Mutating a nanobody against a Paenibacillus gamma-glutamylcyclotransferase family protein

The target is a gamma-glutamylcyclotransferase family protein from Paenibacillus, possibly one domain of it: MRNEKTHLLFVYGTLRLGESNHGLLEGSRCAVPEACIEGTLVDTGYGYPAVRQGTGRVYGEIYEIDEETLRRIDALEDYYGPGDPRNLYERVQTTAGTDRGDIPVLAYVSDRFAGASPIPSGDWRQYRKAKTS

The starting nanobody, numbered sequentially along the chain, is: QVQLVESGGGLVQAGGSLRLSCAASGYTDSISWYGWYRQAPGKERELVAGIRAPIGSTYYADSVKGRFTISRDNAKNTVYLQMNSLKPEDTAVYYCAAVLRGSSDYTYWGQGTQVTVSS

A model of the two together, with the target as the first chain:
């Protein structure tokens, strides 16, 4: 639709290229194929990662998405709105580092996974492939 | 579809305790969140406590923190609300609610159980 709002979404887990949920992004342009945000990447133990507050680097990709795609990803991430007690992840606005400078992006982050194991590399795709090889 | 059946309500004196149960059936492996809500006469329904499945993280409204505890028994598909130090202000119909993973637009509700706290 003309004049529909678009968003820049940073993805670091199952939505990344080659990961299980990437199909939700097949209609969306990859704006930046290599980007990072600040945080601590953790393995939730449930087959997907999370980012919690921290000073580490989390690597991923940035996609330009429309409102419909954002709504579908909100459902995937169990996000019901800002601060909703039902949320598994919070959708936040943050800054992604790229080779062309910092870009404001949306990301799904969560403090709900107490005791989750850190992934020191900050790279879920690399970590997942190492575990399954 | 999910069915929720609450039990454990009743009359109790202020300072007493009750334990509510919510037994879930149908598509229970897909439930991602349980909540206990309450509604007093003339008031809107409010979330009292919630628990994420399977991770177990919990939420409590400020009015019940330190007095109420939500828990879940995975084997029985049952969620509990332990209510201690009850006050007359806790008098309400208590409802169990559940949401399925990936289906944020729909909430399943139980029929409710009455809790009455006398002074």
């Amino acid at each position: 639709m003309r004049n529909e709002k678009t968003h820049l979404l940073f993805v670091y887990g199952t939505l990344r290229l080659g990961e299980s949920n990437h199909g939700l992004l097949e209609g969306s342009r990859c704006a930046v194929p290599e980007a990072c945000i600040e945080g601590t990447l953790v393995d939730t133990g449930y087959g997907y990662p999370a980012v919690r507050q921290g000073t580490g680097r989390v690597y991923g990709e940035i996609y330009e998405i429309d409102e419909e795609t954002l709504r579908r990803i909100d459902a995937l991430e169990d996000y019901y709105g800002p601060g909703d007690p039902r949320n598994l992840y919070e959708r936040v606005q943050t800054t992604a580092g790229t080779d062309r400078g910092d870009i404001p992006v949306l990301a799904y982050v969560s403090d709900r996974f107490a005791g989750a194991s850190p992934i020191p590399s900050g790279d879920w795709r690399q970590y997942r492939k190492a575990k399954t090889s | 579809q999910v069915q929720l059946v609450e039990s454990g309500g009743g009359l109790v004196q202020a300072g007493g305790s009750l334990r509510l149960s919510c037994a879930a059936s149908g598509y229970t492996d897909s439930i991602s969140w349980y909540g206990w809500y309450r509604q007093a006469p003339g008031k809107e329904r409010e979330l009292v406590a919630g628990i994420r499945a399977p991770i177990g993280s919990t939420y409590y409204a400020d009015s019940v923190k330190g007095r109420f505890t939500i828990s879940r028994d995975n084997a029985k598909n049952t969620v509990y609300l332990q209510m201690n130090s009850l006050k007359p202000e806790d008098t309400a119909v208590y409802y169990c609610a559940a949401v399925l993973r990936g289906s944020s637009d729909y909430t399943y509700w139980g029929q409710g159980t009455q809790v009455t706290v006398s002074s």

Every structure and outcome here comes from computational prediction of the interface, and nothing is measured.

Round 1 puts phenylalanine in place of the binder's Pro54, a CDR2 residue resting against target Tyr46. Predicted engagement falls relative to the parent, here the starting design. The variant has no reliable placement on the target. Proline may be holding the loop in shape, or the larger ring may not fit.

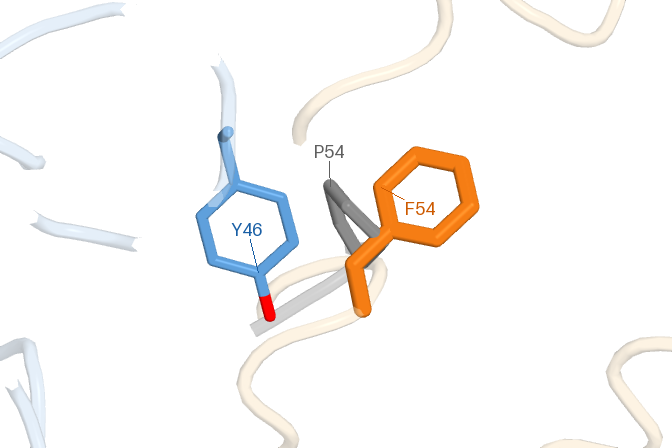
Phenylalanine in place of Pro54 near target Tyr46, with the old side chain gray, the new one orange and the target blue. Throughout, dashed lines are the polar contacts of just the one model drawn; the text goes by what most predictions agree on, which may be fewer bonds.

Round 2 tries glutamine in place of Thr107, which grazes target Arg86 from CDR3. This makes for a better predicted binder and becomes the parent. Glutamine is longer and can accept a hydrogen bond from arginine, but in this model it too only grazes Arg86, so the contacts don't explain the gain.

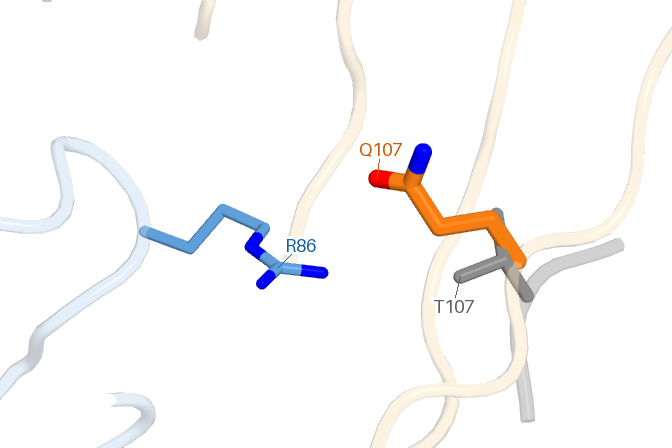
Glutamine in place of Thr107, beside target Arg86.

Round 3 puts tyrosine in place of Ile55, which sits in CDR2 against target Tyr46 and Phe113. The result is a far weaker predicted hit than the parent, with no dependable pose. This aromatic patch probably accommodates a compact hydrocarbon more easily than another ring.

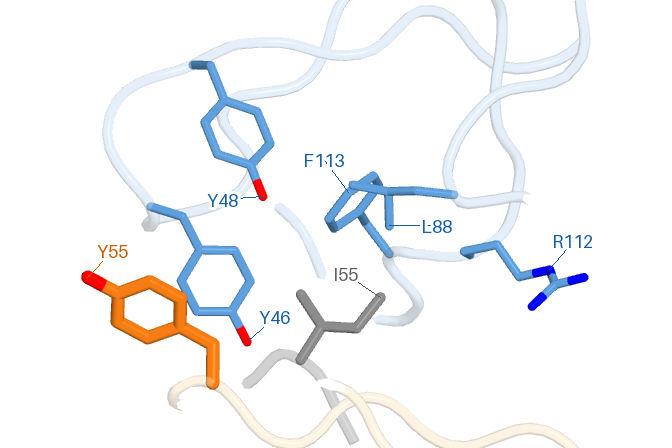
Tyrosine in place of Ile55, with target Tyr46, Tyr48, Leu88, Arg112 and Phe113.

Round 4 combines glutamate in place of Trp33, methionine in place of Leu100 and valine in place of Ser103. The CDR1 tryptophan lies against target Arg86, while the two CDR3 residues brush target Tyr80. In silico, affinity declines sharply, and the binder cannot be placed with confidence. Losing a broad ring against arginine could be costly, but the three mutations can't be separated.

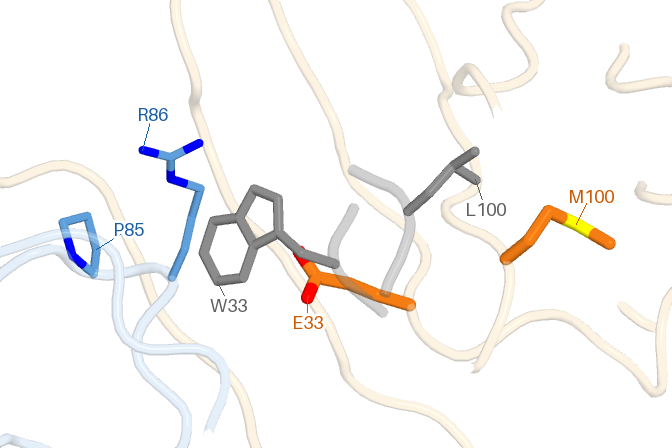
Glutamate in place of Trp33 and methionine in place of Leu100, with target Pro85 and Arg86.

Round 5 tries glycine in place of Asp105, a CDR3 residue with no consistent target contact. Predicted engagement improves, and this becomes the parent. The Gly105 backbone now hydrogen bonds to target Arg86, and the binder's Gly102 makes a backbone bond to target Asp78 that the previous parent lacked. Glycine's flexibility and lack of a side chain likely let the loop settle closer.

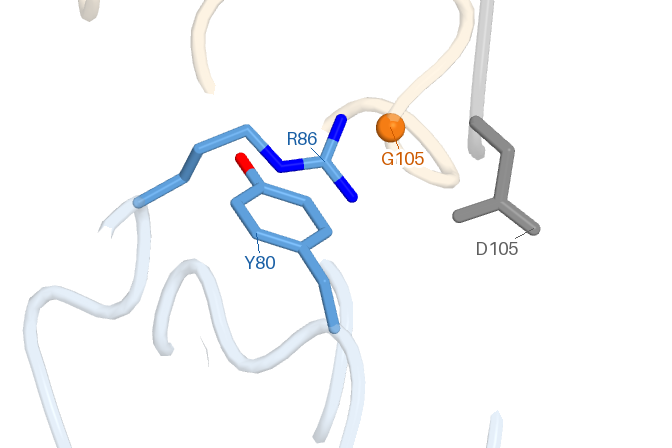
Glycine in place of Asp105, near target Tyr80 and Arg86.

Round 6 puts arginine in place of Leu100, which only skims target Tyr80. This makes for a much worse predicted binder. The arginine finds no lasting partner, and the bond from the binder's Gly102 to target Asp78 disappears. That loss elsewhere in the loop suggests Leu100 helps shape CDR3.

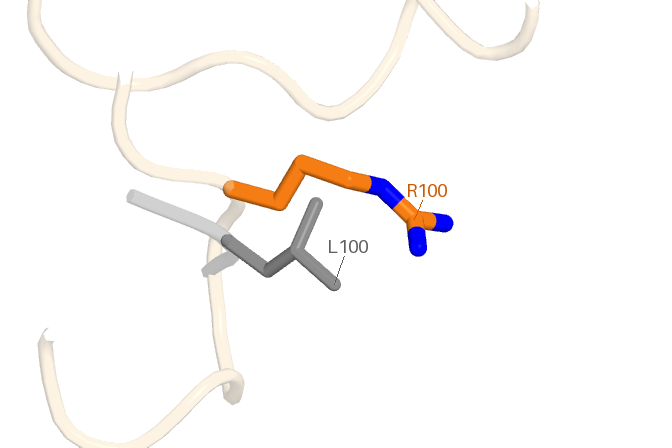
Arginine in place of Leu100, with no target residue near enough to draw.

Round 7 tests leucine in place of Ile55, the binder's contact with target Tyr46 and Phe113. It is a weaker predicted hit than the parent. Leucine keeps both contacts and also meets target Arg112, so lost partners don't explain the drop. Isoleucine's branch near the backbone may simply fit better.

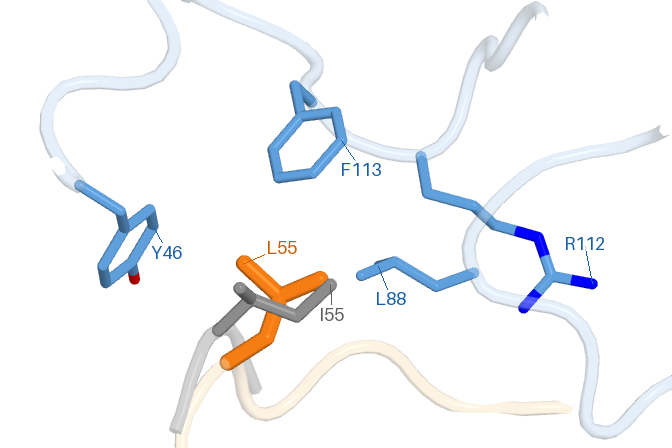
Leucine in place of Ile55, with target Tyr46, Leu88, Arg112 and Phe113.

Round 8 puts serine in place of Gly105, whose backbone bonds to target Arg86. Computed affinity declines relative to the parent. Serine loses that bond and makes only glancing contact with target Tyr80 and Arg86. Since aspartate also fares worse than glycine, the loop seems to prefer no side chain here.

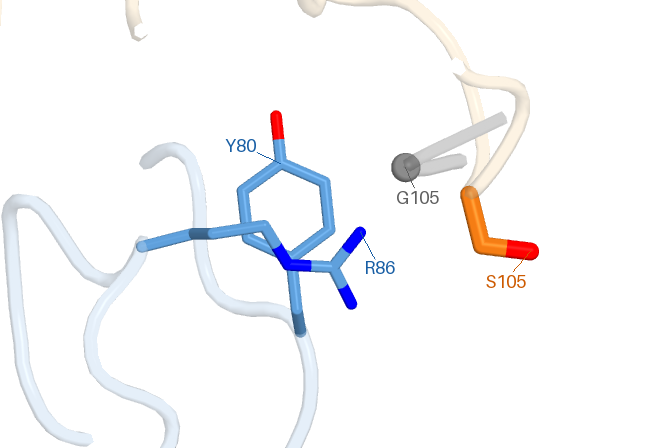
Serine in place of Gly105, near target Tyr80 and Arg86.

Round 9 brings glutamine in place of Trp33, isoleucine in place of Gly105 and aspartate in place of Gln107. All three parent residues meet target Arg86: the tryptophan by packing, the glycine through its backbone, and the glutamine by a hydrogen bond it shows in the current parent. Predicted engagement drops steeply, and no credible pose emerges. Disturbing three contacts to one arginine is a plausible cause, though their shares are unknown.

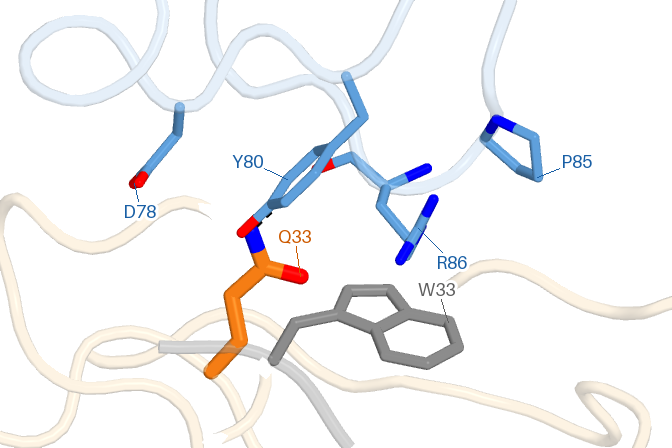
Glutamine in place of Trp33, with target Asp78, Tyr80, Pro85 and Arg86.

Round 10 has alanine in place of Ser57, tryptophan in place of Tyr59 and leucine in place of Gln107. In CDR2, the serine brushes target Arg112 and the tyrosine rests on target Pro85, while the glutamine bonds to target Arg86. Together they make for a far worse predicted binder, whose position is uncertain. Leucine's side chain cannot hydrogen bond and tryptophan may crowd the proline, but neither effect is isolated.

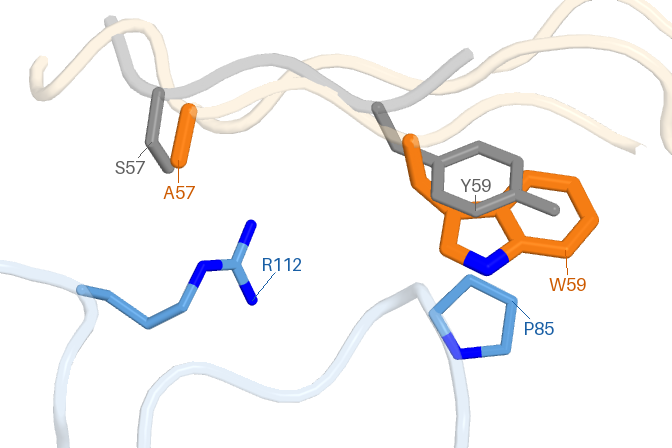
Tryptophan in place of Tyr59 and alanine in place of Ser57, with target Pro85 and Arg112.

Round 11 uses lysine in place of Arg52, leucine in place of Gly102 and glutamate in place of Gly105. From CDR2, Arg52 forms a salt bridge with target Asp78, packs against it and Leu88, and bonds to the backbone of target Arg86. The glycines make backbone bonds to Asp78 and Arg86, respectively. The variant is a much weaker predicted hit. Lysine keeps the salt bridge, the backbone bond and the Leu88 contact, whereas Leu102 leans on target Leu76 and Glu105 has no regular partner. Losing both glycine bonds may be the main cost, although lysine could contribute.

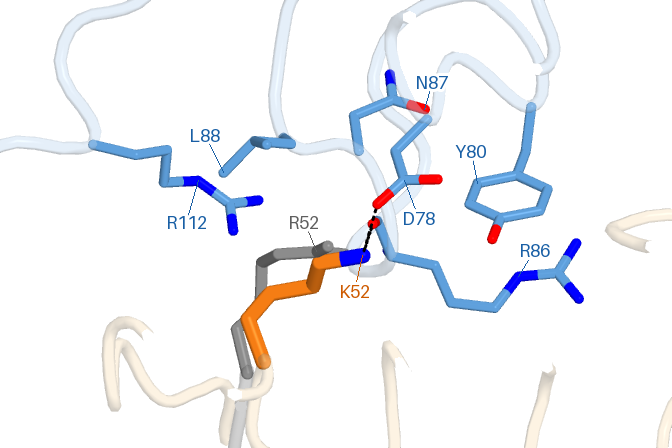
Lysine in place of Arg52, with target Asp78, Tyr80, Arg86, Asn87, Leu88 and Arg112.

Round 12 puts histidine in place of Arg52, isoleucine in place of Pro54 and tyrosine in place of Val99. The arginine engages target Asp78, Arg86 and Leu88, the proline meets target Tyr46, and the CDR3 valine skims target Tyr80 and Arg86. In silico, affinity falls far below the parent's, with no trustworthy pose. Histidine is short and mostly neutral, so likely a poor partner for Asp78, but the other mutations may matter too.

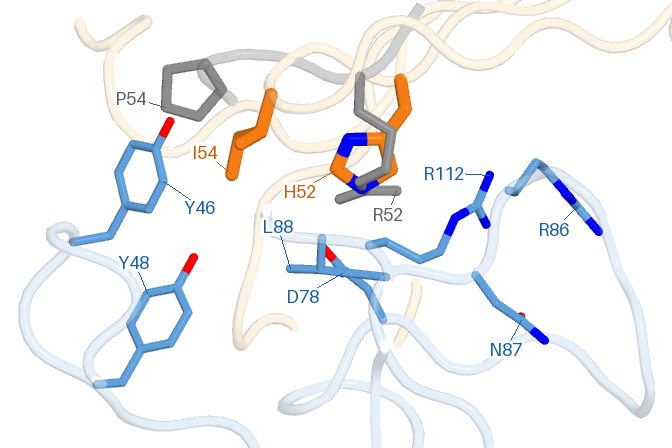
Histidine in place of Arg52 and isoleucine in place of Pro54, with target residues including Tyr46, Asp78, Arg86 and Leu88.

Round 13 tries tryptophan in place of Ile55, against target Tyr46 and Phe113. Predicted engagement is greatly reduced, and the model cannot settle on a placement. With leucine worse and both aromatics far worse, this spot appears selective for shape as well as size.

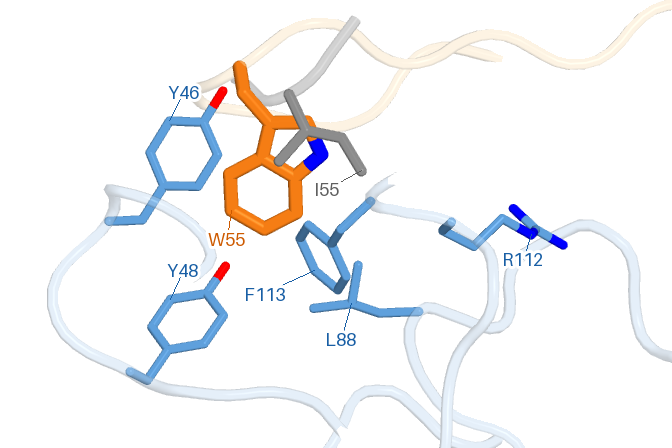
Tryptophan in place of Ile55, with target Tyr46, Tyr48, Leu88, Arg112 and Phe113.

Round 14 combines phenylalanine in place of Leu100, aspartate in place of Gly105 and threonine in place of Gln107. The leucine grazes target Tyr80, and the other two bond to target Arg86. This makes for a much worse predicted binder, without a convincing pose. Two of the mutations undo earlier gains, so the phenylalanine's own effect is unclear.

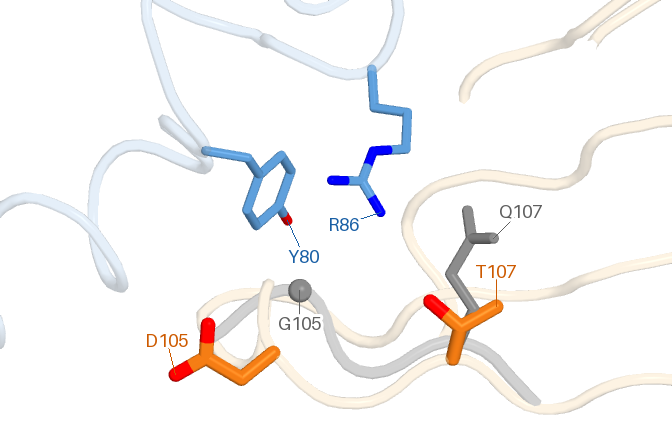
Aspartate in place of Gly105 and threonine in place of Gln107, overlaid on the parent's pose near target Tyr80 and Arg86.

Round 15 puts threonine in place of Leu100, at the fringe of target Tyr80. It is a far weaker predicted hit and has no reliable pose. Leucine's slight contact can't explain that. Since small polar threonine and long charged arginine both do badly, its hydrophobic bulk may support the binder's own loop.

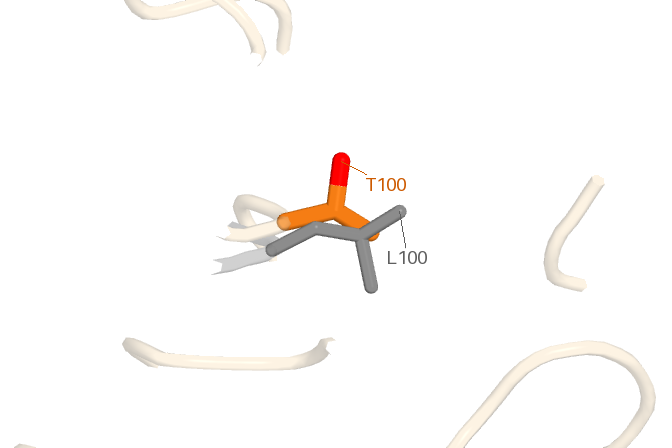
Threonine in place of Leu100, with no target residue within drawing range.

Round 16 brings alanine in place of Ser32, tyrosine in place of Ser57 and threonine in place of Ser104. The serines touch the target lightly: Ser32 in CDR1 at Asp78 and Tyr80, Ser57 at Arg112, and Ser104 in CDR3 at Tyr80. Computed affinity improves over the parent, and all three are carried forward. Tyr57 now packs against Arg112, while Ala32 only grazes Asp78 and Thr104 only grazes Tyr80. A ring against arginine is an attractive explanation, but the credit belongs to the set.

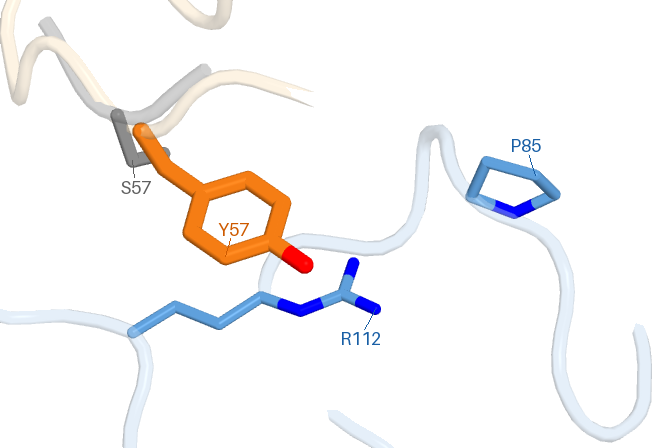
Tyrosine in place of Ser57, with target Pro85 and Arg112.

Round 17 tests phenylalanine in place of Arg52, the salt bridge partner of target Asp78, which also contacts target Arg86 and Leu88. Predicted engagement drops sharply. The ring packs against target Arg86, Asn87, Leu88 and Arg112, but the pose shifts and the binder's Val99 loses its packing on target Tyr80. Nonpolar contact apparently cannot replace the salt bridge and backbone bond.

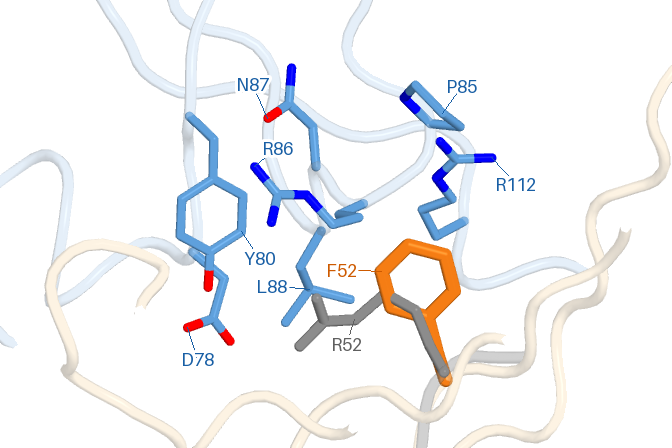
Phenylalanine in place of Arg52, with target residues including Asp78, Arg86, Asn87, Leu88 and Arg112.

The best design comes from round 16 and carries Ala32, Tyr57, Thr104, Gly105 and Gln107. It is predicted to bind far better than the start, with a confidently modelled interface, and its sequence is: QVQLVESGGGLVQAGGSLRLSCAASGYTDSIAWYGWYRQAPGKERELVAGIRAPIGYTYYADSVKGRFTISRDNAKNTVYLQMNSLKPEDTAVYYCAAVLRGSTGYQYWGQGTQVTVSS

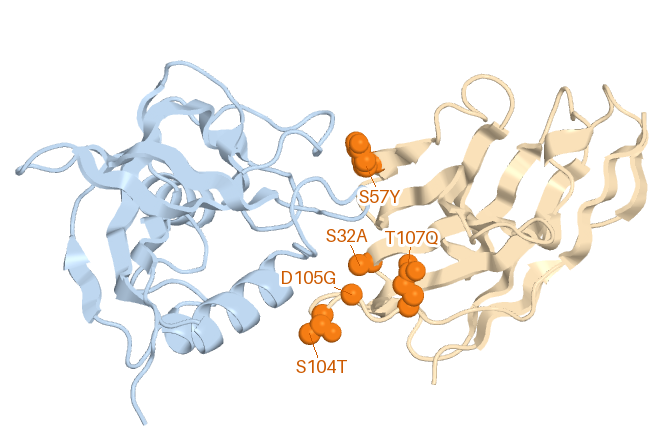
The final complex, with the target pale blue, the binder pale orange and side chains that differ from the start as orange spheres.

Against this target, the predictions favor a binder that surrounds Arg86 and pairs with Asp78. The binder's Arg52 does both, supplying a long positive side chain. Trp33 lays a ring against target Arg86, Gln107 and the Gly105 backbone hydrogen bond to it, and the Gly102 backbone bonds to Asp78. At target Tyr46, the models favor compact nonpolar residues, namely the binder's Pro54 and Ile55, the latter also reaching target Arg112 and Phe113. The favored design also sets Tyr57 against target Arg112, Tyr59 and framework Leu47 against target Pro85, and Val99 against target Tyr80, though none of these is tested alone.

The predictions argue against aromatic rings at binder positions 52, 54 and 55, against even leucine at 55, and against a side chain at 105. They also favor keeping Leu100, which seems to matter despite hardly touching the target.